Designing a nanobody against a DUF2171 protein

The target is a DUF2171 domain-containing protein from Haloprofundus, possibly a single domain of it. The site combines strands, neighbouring loops and a little helix.

Target sequence: MASQLSEDDVDKPVYDDDGNEVGTVDEVTDEGFYLRFGEGVQVTWSGADEERYPIGSGSVADVTADRVTLEGDFEG

Starting nanobody: QVQLVETGGGLVQPGGSLRLSCTASGFTFSKSFMNWVRQAPGKGLEWLSGINKNGSTTYYADSVKGRFTISRDNAKNTLYLQMNSLQPDDTAVYFCAKSLFFQDFSGRPVNIINKWGQGTQVTVSS

This is the structural model for those sequences.
């Protein structure tokens, strides 16, 4: 079941499915949300926005009062 | 806690070969996208290669395509990089890295490295 995001979720910490914190919710959109990266610089191939990236709503595994958790593997 | 430990670096002559290994613990290796990245002296990080969770799809930077081969053994929690035809410009610290690999709103792949090893030195010198 895909989890629902709303503007109330802005600033929630975001975790991968192994329990590692990867950033915070910066902005919620109709398609999903923008993830703002935490510390620990990452290499990306997207040239658009290195400080935050658009995450599709289908990549969200769960939303609780305390956190957002992402699906583990986005590639099929 | 996530740990990535690279081994297999060393001194090699131009034209030579070297195989790097990376042993992983503290996460589900068999479900993670894995990468090799290097940093030459005085330069920034250069992504070299990536491999999906089951090894069916591999990715290479143009600078190493045809010379380097990434592989993994999920039973041993180990990532490999076979490096052939090494040249002095390949001298660098080589890092094993875990990433998130997903698609953005436009379906474009995004690879976000979130854990790194300590690195292993590779020196190509006559």
């Amino acid at each position: 079941m895909a989890s629902q995001l709303s503007e109330d979720d802005v600033d929630k910490p975001v975790y991968d499915d192994d329990g590692n914190e990867v950033g915070t919710v910066d902005e919620v959109t109709d398609e999903g949300f923008y993830l703002r990266f935490g510390e620990g610089v990452q290499v990306t191939w997207s040239g658009a926005d290195e400080e935050r990236y658009p995450i599709g709503s289908g990549s969200v595994a769960d939303v609780t009062a305390d956190r957002v958790t992402l699906e583990g593997d986005f590639e099929g | 806690q996530v740990q990535l430990v690279e081994t297999g670096g060393g001194l090699v002559q131009p034209g030579g070969s070297l195989r790097l290994s990376c042993t992983a613990s503290g996460f589900t290796f068999s479900k993670s996208f894995m990468n090799w990245v290097r940093q030459a002296p005085g330069k920034g990080l250069e992504w070299l290669s990536g491999i999906n969770k089951n090894g069916s799809t591999t990715y290479y930077a143009d600078s190493v395509k045809g010379r380097f081969t990434i592989s993994r053994d999920n039973a041993k929690n180990t990532l490999y990089l076979q490096m052939n035809s090494l040249q002095p410009d390949d001298t660098a610290v080589y890092f094993c890295a875990k990433s998130l690999f997903f698609q953005d709103f436009s379906g474009r792949p995004v690879n976000i490295i979130n854990k790194w090893g300590q690195g292993t030195q590779v020196t190509v010198s006559s």

All structures and outcomes here are computed, and none comes from an experiment. Numbering is sequential along each chain, not an antibody scheme. Each round makes replacements in the template, the best design so far. CDR1, CDR2 and CDR3 are the binder's variable loops.

Round 1. Problem: F101L/F105W shrinks one CDR3 phenylalanine and enlarges another. Their contacts are unknown, since the starting binder cannot be placed reliably on the target. Would the pair make the binder better? Solution: Probably, yes, and by far; this becomes the template. Leu101 lies against target Trp45 and Phe74 and makes a backbone hydrogen bond with Asp73, while Trp105 meets target Pro54. Both plausibly suit these nonpolar surfaces, but neither can be credited alone.

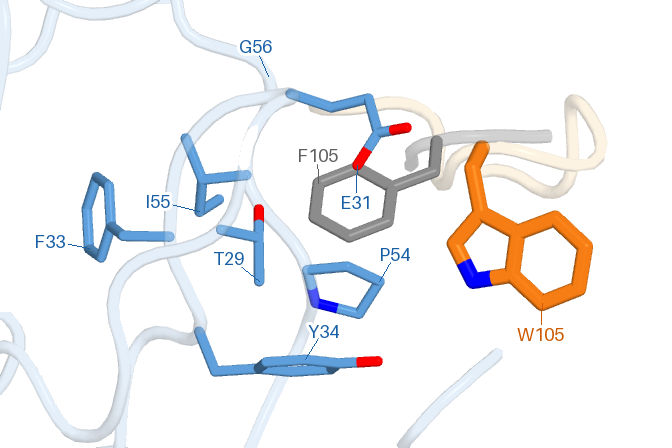
F105W near target Tyr34, Pro54 and Ile55, with the old side chain gray, the new one orange and target residues blue. Each close-up shows one of several predicted models, with close polar atoms joined by dashes; only those that persist from model to model count as bonds in the text.

Round 2. Problem: In CDR3, Lys98 forms salt bridges with target Asp16 and Asp18, and Phe102 rests on target Ile55, Ser59, Leu70 and Gly72. Could K98Y/F102Q give the binder a tighter hold? Solution: No, the predicted hold is looser, and the template stays. Tyr98 hydrogen-bonds to target Asn20, and Gln102 to target Ser59 and the Glu71 backbone. These bonds probably cannot repay the lost charge pairing and nonpolar contact.

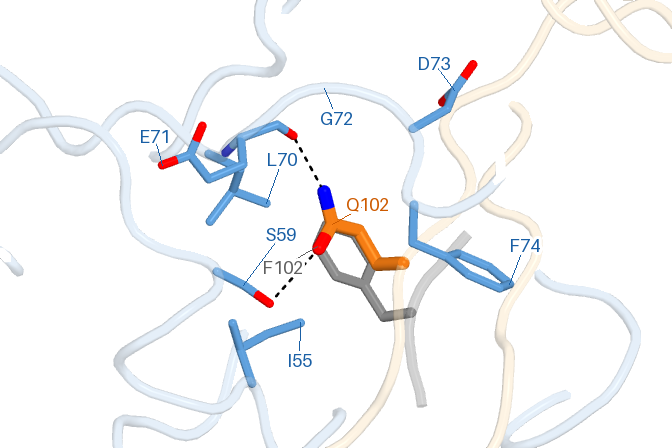
F102Q beside target Ile55, Ser59, Leu70 and Glu71.

Round 3. Problem: Binder Phe102 still covers target Ile55, Ser59, Leu70 and Gly72. Does the nanobody bind better with F102L? Solution: Yes, binding is predicted to improve, and Leu102 is carried forward. It keeps those partners except Gly72, and binder Leu100 now reaches target Leu70. A smaller hydrophobic side chain may let the loop settle closer.

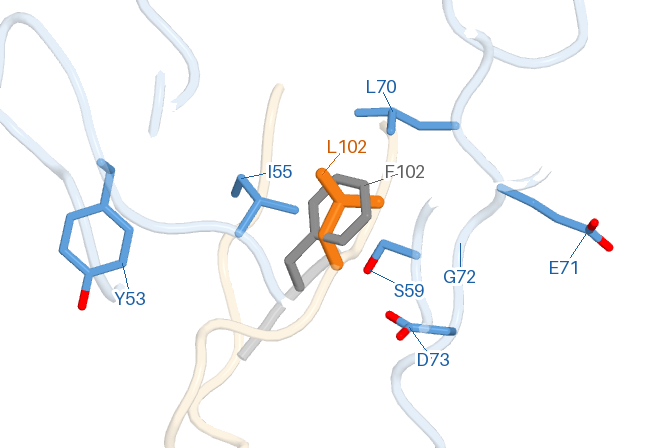
F102L beside target Ile55, Ser59 and Leu70.

Round 4. Problem: In CDR3, Pro109 sits against target Trp45 and Phe74 and pairs backbones with Ser46. Val110 touches target Ser46, Tyr53 and Ile55. Would P109L/V110F make the binder better? Solution: Probably not; it looks far worse. Leu109 loses the aromatic contacts and backbone pairing, and Phe110 meets target Val43 and Tyr53. Losing proline's rigidity, adding bulk, or both may distort the loop.

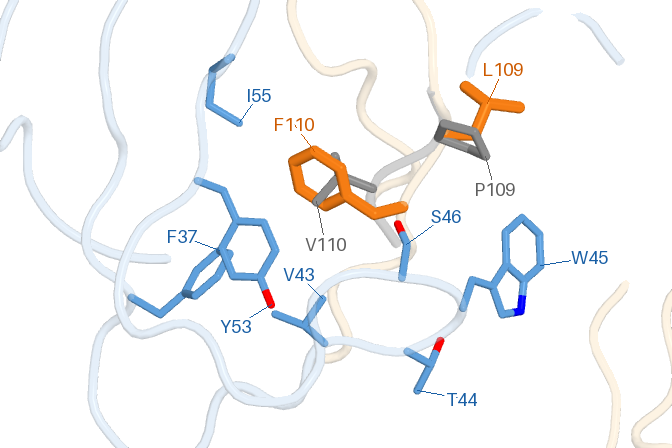
P109L/V110F with target Val43, Trp45, Ser46 and Tyr53.

Round 5. Problem: Tyr59 in CDR2 contacts target Trp45 and Gly76, and Lys115 in CDR3 leans on target Asn20. Could Y59T/K115Q tighten the hold? Solution: No, the modelled hold stays similar, and the template is unchanged. Thr59 has no lasting contact and Gln115 only grazes Asn20. A new salt bridge from binder Lys53 to target Asp73 may compensate, or the lost contacts may matter little.

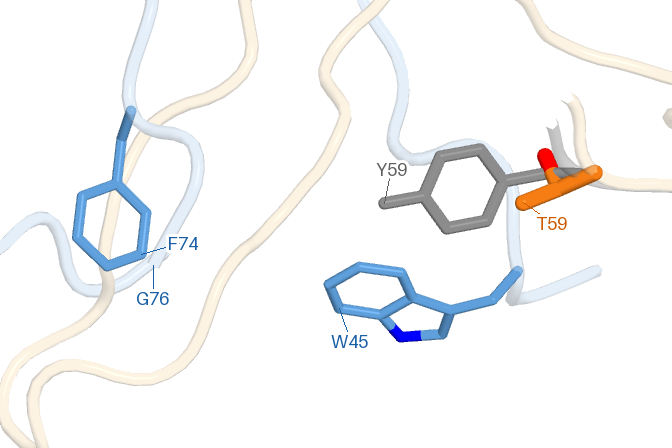
Y59T near target Trp45, Phe74 and Gly76.

Round 6. Problem: Binder Leu101 lies against target Trp45 and Phe74, its backbone bonded to Asp73. Does the nanobody bind better with L101Y? Solution: No, predicted binding is worse. Tyr101 touches both rings, but its backbone bond moves to target Phe74, and binder Thr57 loses target Gly76. The larger side chain seems to shift the target's tail.

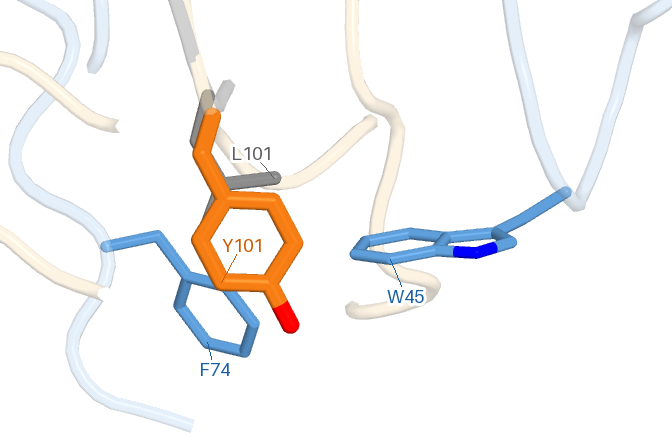
L101Y beside target Trp45 and Phe74.

Round 7. Problem: Asn111 and Ile113 in CDR3 pair backbones with a target strand, at Thr44 and Gln42 respectively. Asn111 also bonds to Thr44 through its side chain and touches target Trp45. Would N111Y/I113H make the binder better? Solution: Probably not; it looks far worse. No dependable bound arrangement emerges. The rings may disrupt strand pairing, though there are no reliable contacts to confirm this.

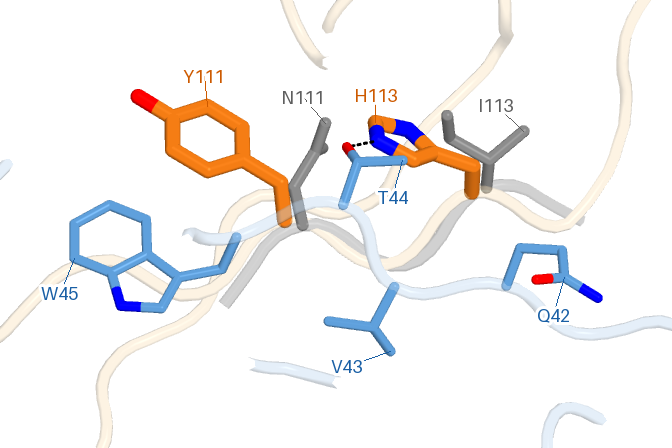
N111Y/I113H along target Gln42, Val43, Thr44 and Trp45.

Round 8. Problem: Phe27 in CDR1 brushes target Asp18, while Asp104 in CDR3 hydrogen-bonds to target Tyr53. Could F27Y/D104F give a tighter hold? Solution: No, a much looser hold is predicted. Tyr27 settles against Asp18, and Phe104 touches target Ser46, Tyr53 and Pro54 but cannot make the hydrogen bond. That bond may be worth more than the added surface, although neither replacement is tested alone.

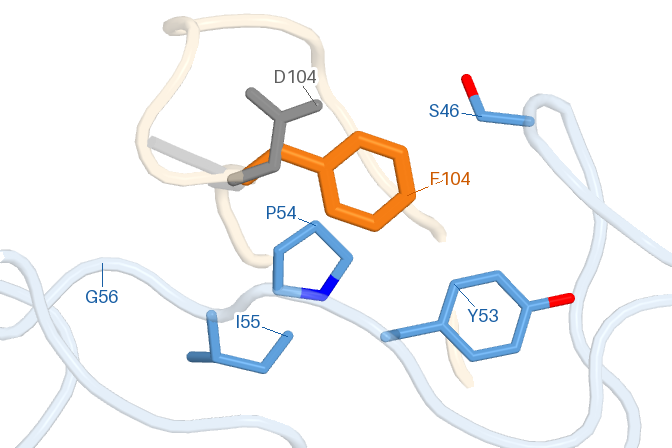
D104F beside target Ser46, Tyr53 and Pro54.

Round 9. Problem: L101W puts the largest aromatic side chain where binder Leu101 meets target Trp45 and Phe74. Does the nanobody bind better with it? Solution: No, it is computed to bind worse. Trp101 rests on target Glu75 instead of those rings, and its backbone bond moves from target Asp73 to Phe74. As with tyrosine, size is the likely difficulty.

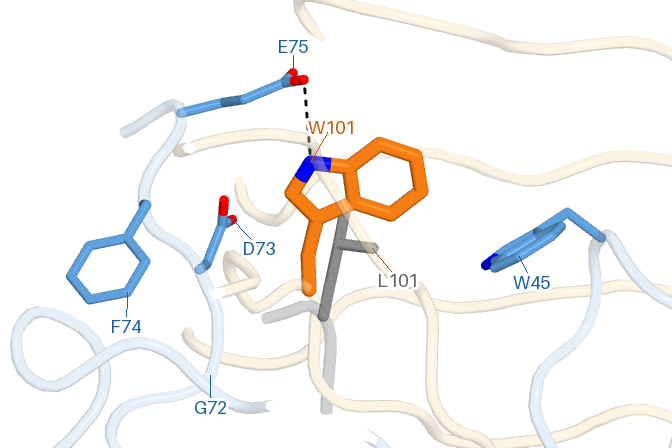
L101W near target Trp45, Phe74 and Glu75.

Round 10. Problem: The short amide side chain of binder Asn111 hydrogen-bonds to target Thr44, and the residue also touches Trp45. Would N111R make the binder better? Solution: Probably not; it looks much worse. Arg111 preserves the backbone pairing but loses both the side-chain bond and the Trp45 contact. A long, charged group apparently fits poorly here.

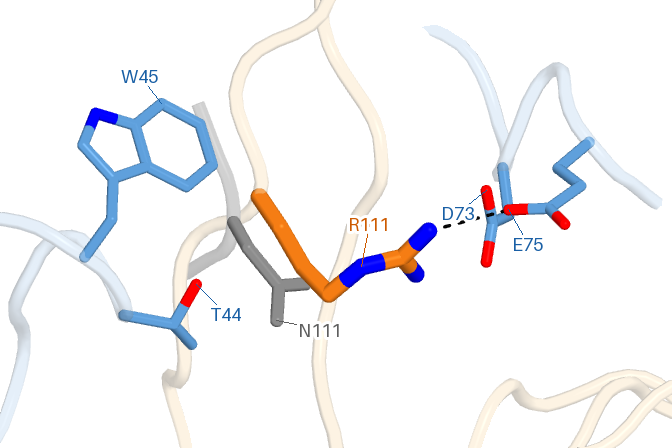
N111R beside target Thr44 and Trp45.

Round 11. Problem: Leu100 in CDR3 nestles against target Asp16, Leu70 and Glu71. Could L100N strengthen the hold? Solution: No, the expected hold is far looser. Asn100 stays by Asp16 and hydrogen-bonds to target Asp17, but leaves Leu70 and Glu71. Since the side chains are similar in size, lost hydrophobic contact is the likely cause.

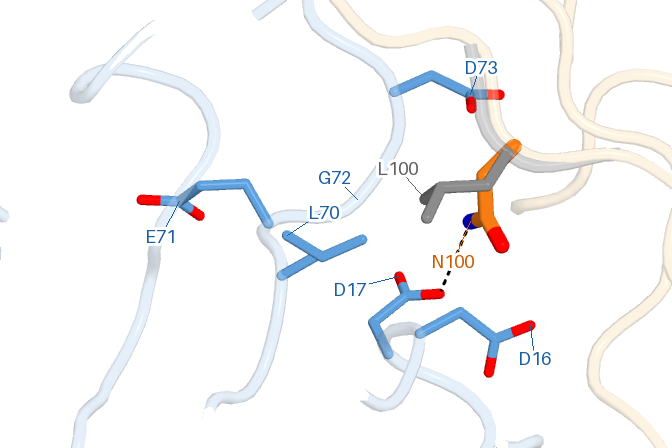
L100N among target Asp16, Asp17, Leu70 and Glu71.

Round 12. Problem: Arg108 in CDR3 only skims target Ser46 and Tyr53. Does the nanobody bind better with R108I? Solution: No, far worse by prediction. Ile108 makes the same faint contacts, so these do not explain the result. However, binder Pro109 loses its backbone pairing with target Ser46, and Val110 leaves target Ile55, suggesting a change in loop shape.

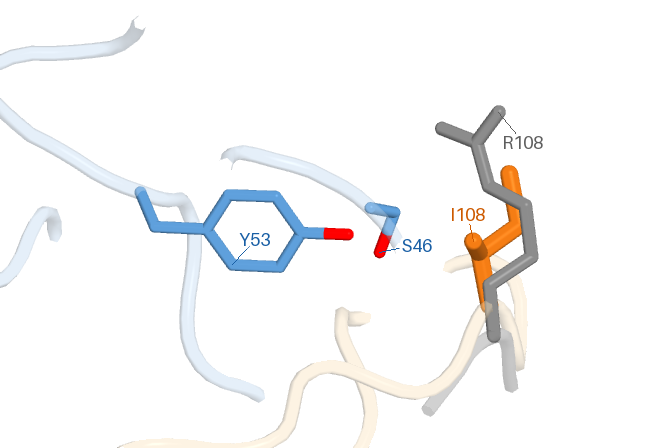
R108I near target Ser46 and Tyr53.

Round 13. Problem: Binder Leu102 touches target Ile55, Ser59 and Leu70. Binder Trp105 now spreads over target Thr29, Glu31, Tyr34, Pro54 and Ile55. Would L102V/W105R make the binder better? Solution: Probably, yes, and this becomes the template. Val102 keeps the same partners, while Arg105 touches Pro54 and hydrogen-bonds to Tyr34. Valine may fit more easily, and a positive charge may suit this acidic target, but their shares cannot be separated.

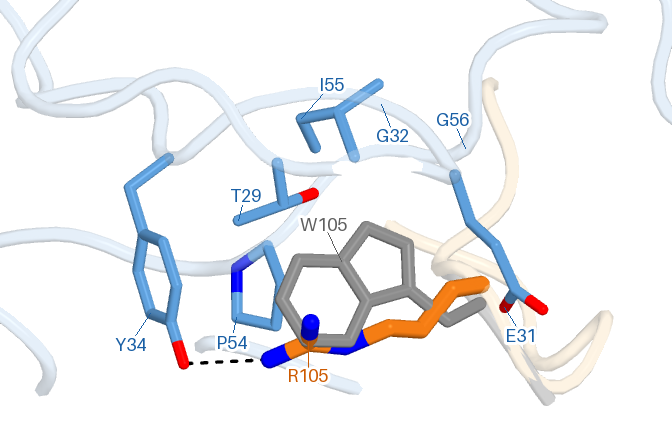
W105R near target Glu31, Tyr34 and Pro54.

Round 14. Problem: Binder Val102 occupies the patch formed by target Ile55, Ser59 and Leu70. Could V102Y give a tighter hold? Solution: No, the modelled hold is far looser. Tyr102 trades target Ile55 for Glu71, and binder Leu100 loses target Leu70 and Glu71. A ring here probably crowds its neighbour, consistent with round 3.

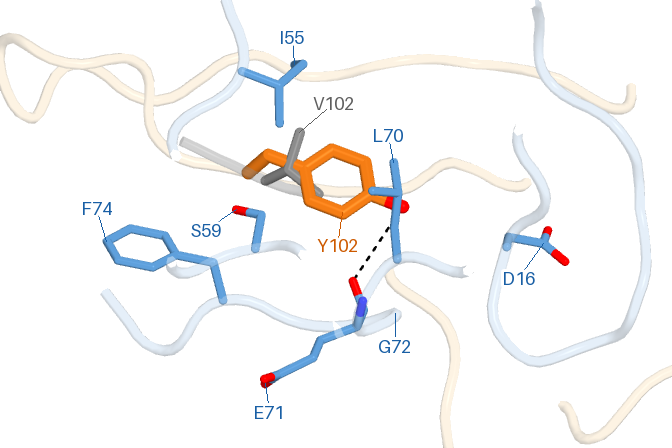
V102Y beside target Ile55, Ser59, Leu70 and Glu71.

Round 15. Problem: Asn114 in CDR3 hydrogen-bonds to target Asp16 and touches Val22. Does the nanobody bind better with N114H? Solution: Yes, predicted binding is better, and His114 joins the template. It retains both contacts and adds target Asn20, while binder Arg105 reaches target Glu31. Histidine probably helps by covering more surface without giving up the hydrogen bond.

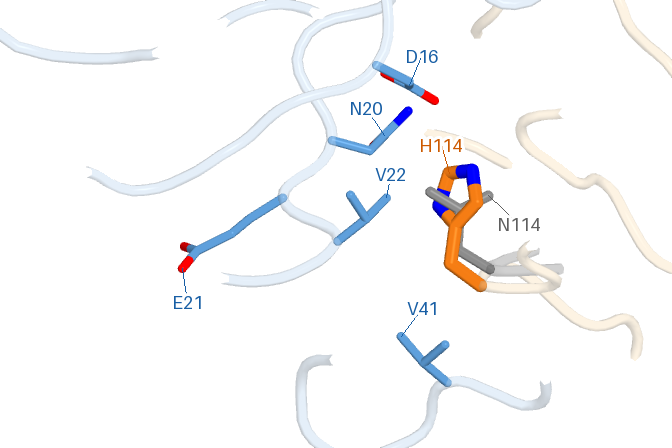
N114H beside target Asp16, Asn20 and Val22.

Round 16. Problem: Asn54 in CDR2 hardly reaches target Glu75, and binder Val102 sits on target Ile55, Ser59 and Leu70. Would N54G/V102L make the binder better? Solution: Probably not; it looks worse. Gly54 makes no stable contact, and Leu102 keeps valine's partners. Elsewhere, binder Lys98 loses its salt bridge to target Asp18, and binder Asp104 its bond to target Tyr53. Either leucine's bulk or glycine's flexibility could be responsible.

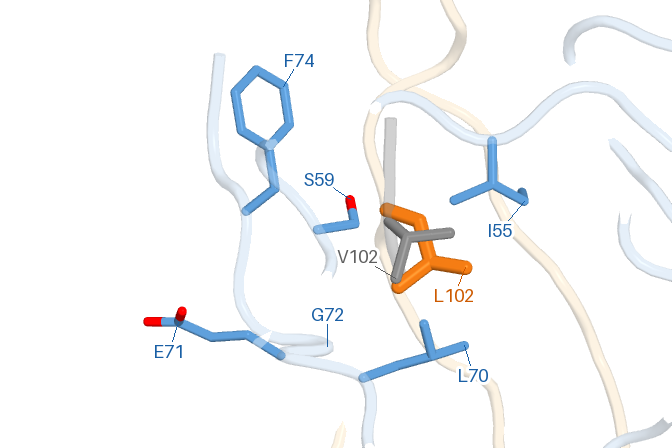
V102L beside target Ile55, Ser59 and Leu70.

Round 17. Problem: Binder Phe33 in CDR1 and Leu101 both touch target Trp45, and Leu101 also meets target Phe74. Could F33N/L101Q tighten the hold? Solution: No, the predicted hold is much looser. Asn33 moves to Phe74, Gln101 touches target Trp45, Asp73 and Phe74, and binder Lys98 loses its bridge to target Asp18. Polar amides are probably poor substitutes against these aromatic rings.

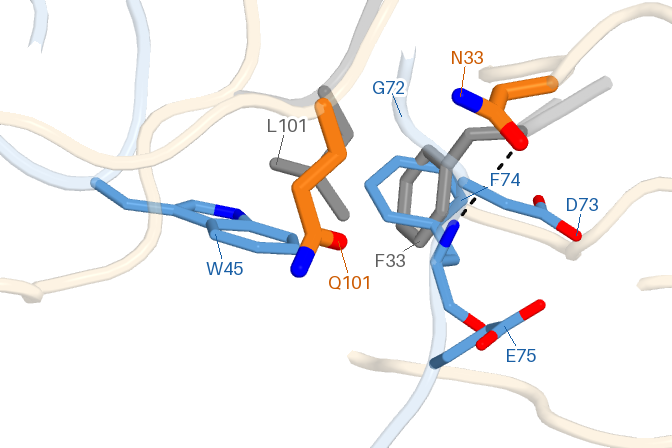
F33N/L101Q near target Trp45, Asp73 and Phe74.

Round 18. Problem: Ile112 in CDR3 rests against target Phe37. Does the nanobody bind better with I112N? Solution: No, predicted binding is far worse, and the binder can no longer be placed with confidence. Isoleucine probably provides a hydrophobic anchor between its strand-pairing neighbours, which asparagine cannot supply.

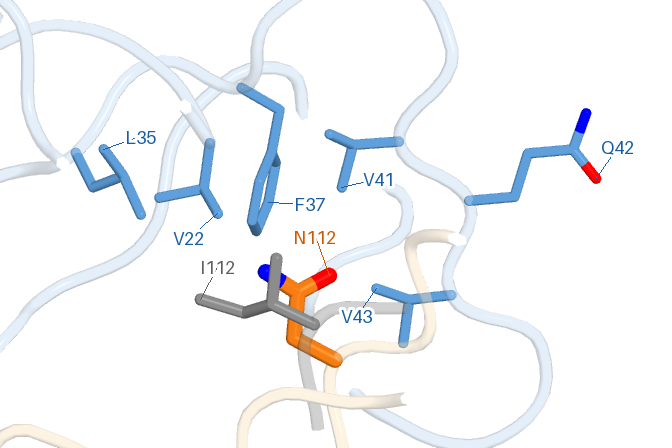
I112N near target Leu35, Phe37 and Val43.

The best design overall is the template from round 15, which carries F101L/F102V/F105R/N114H relative to the start. It is predicted to be far better than the start, with a confidently modelled interface.

Final nanobody: QVQLVETGGGLVQPGGSLRLSCTASGFTFSKSFMNWVRQAPGKGLEWLSGINKNGSTTYYADSVKGRFTISRDNAKNTLYLQMNSLQPDDTAVYFCAKSLLVQDRSGRPVNIIHKWGQGTQVTVSS

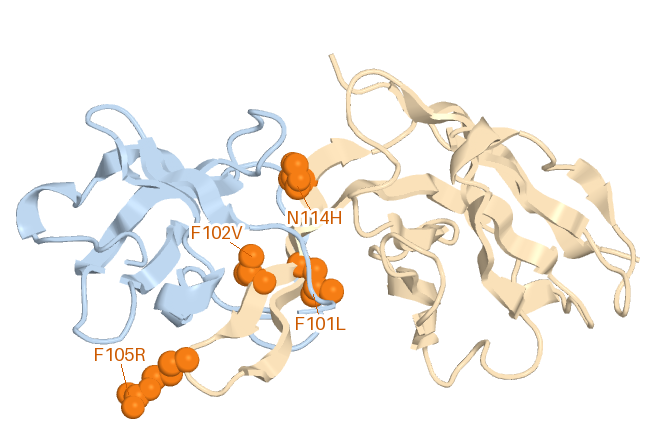
The whole final complex, with the target pale blue, the binder pale orange and side chains that differ from the start as orange spheres.

The predictions favor an interface carried mainly by CDR3. Binder Asn111 and Ile113 pair with the target strand at Thr44 and Gln42, with a short amide preferred at 111 and hydrophobic Ile112 facing target Phe37. Modest aliphatic side chains suit the nonpolar patches: Leu100 on target Leu70, Leu101 on target Trp45 and Phe74, and Val102 on target Ile55 and Leu70. Histidine is favored at binder position 114, beside target Asp16 and Asn20.

On the weaker evidence of paired replacements, the predictions also favor Lys98 against target Asp16 and Asp18, Asp104 bonded to target Tyr53, and binder Phe33, Arg105, Pro109 and Val110. They disfavor aromatic rings at binder positions 101 and 102, polar groups at the hydrophobic anchors, and isoleucine in place of Arg108, despite that residue's faint contact with the target.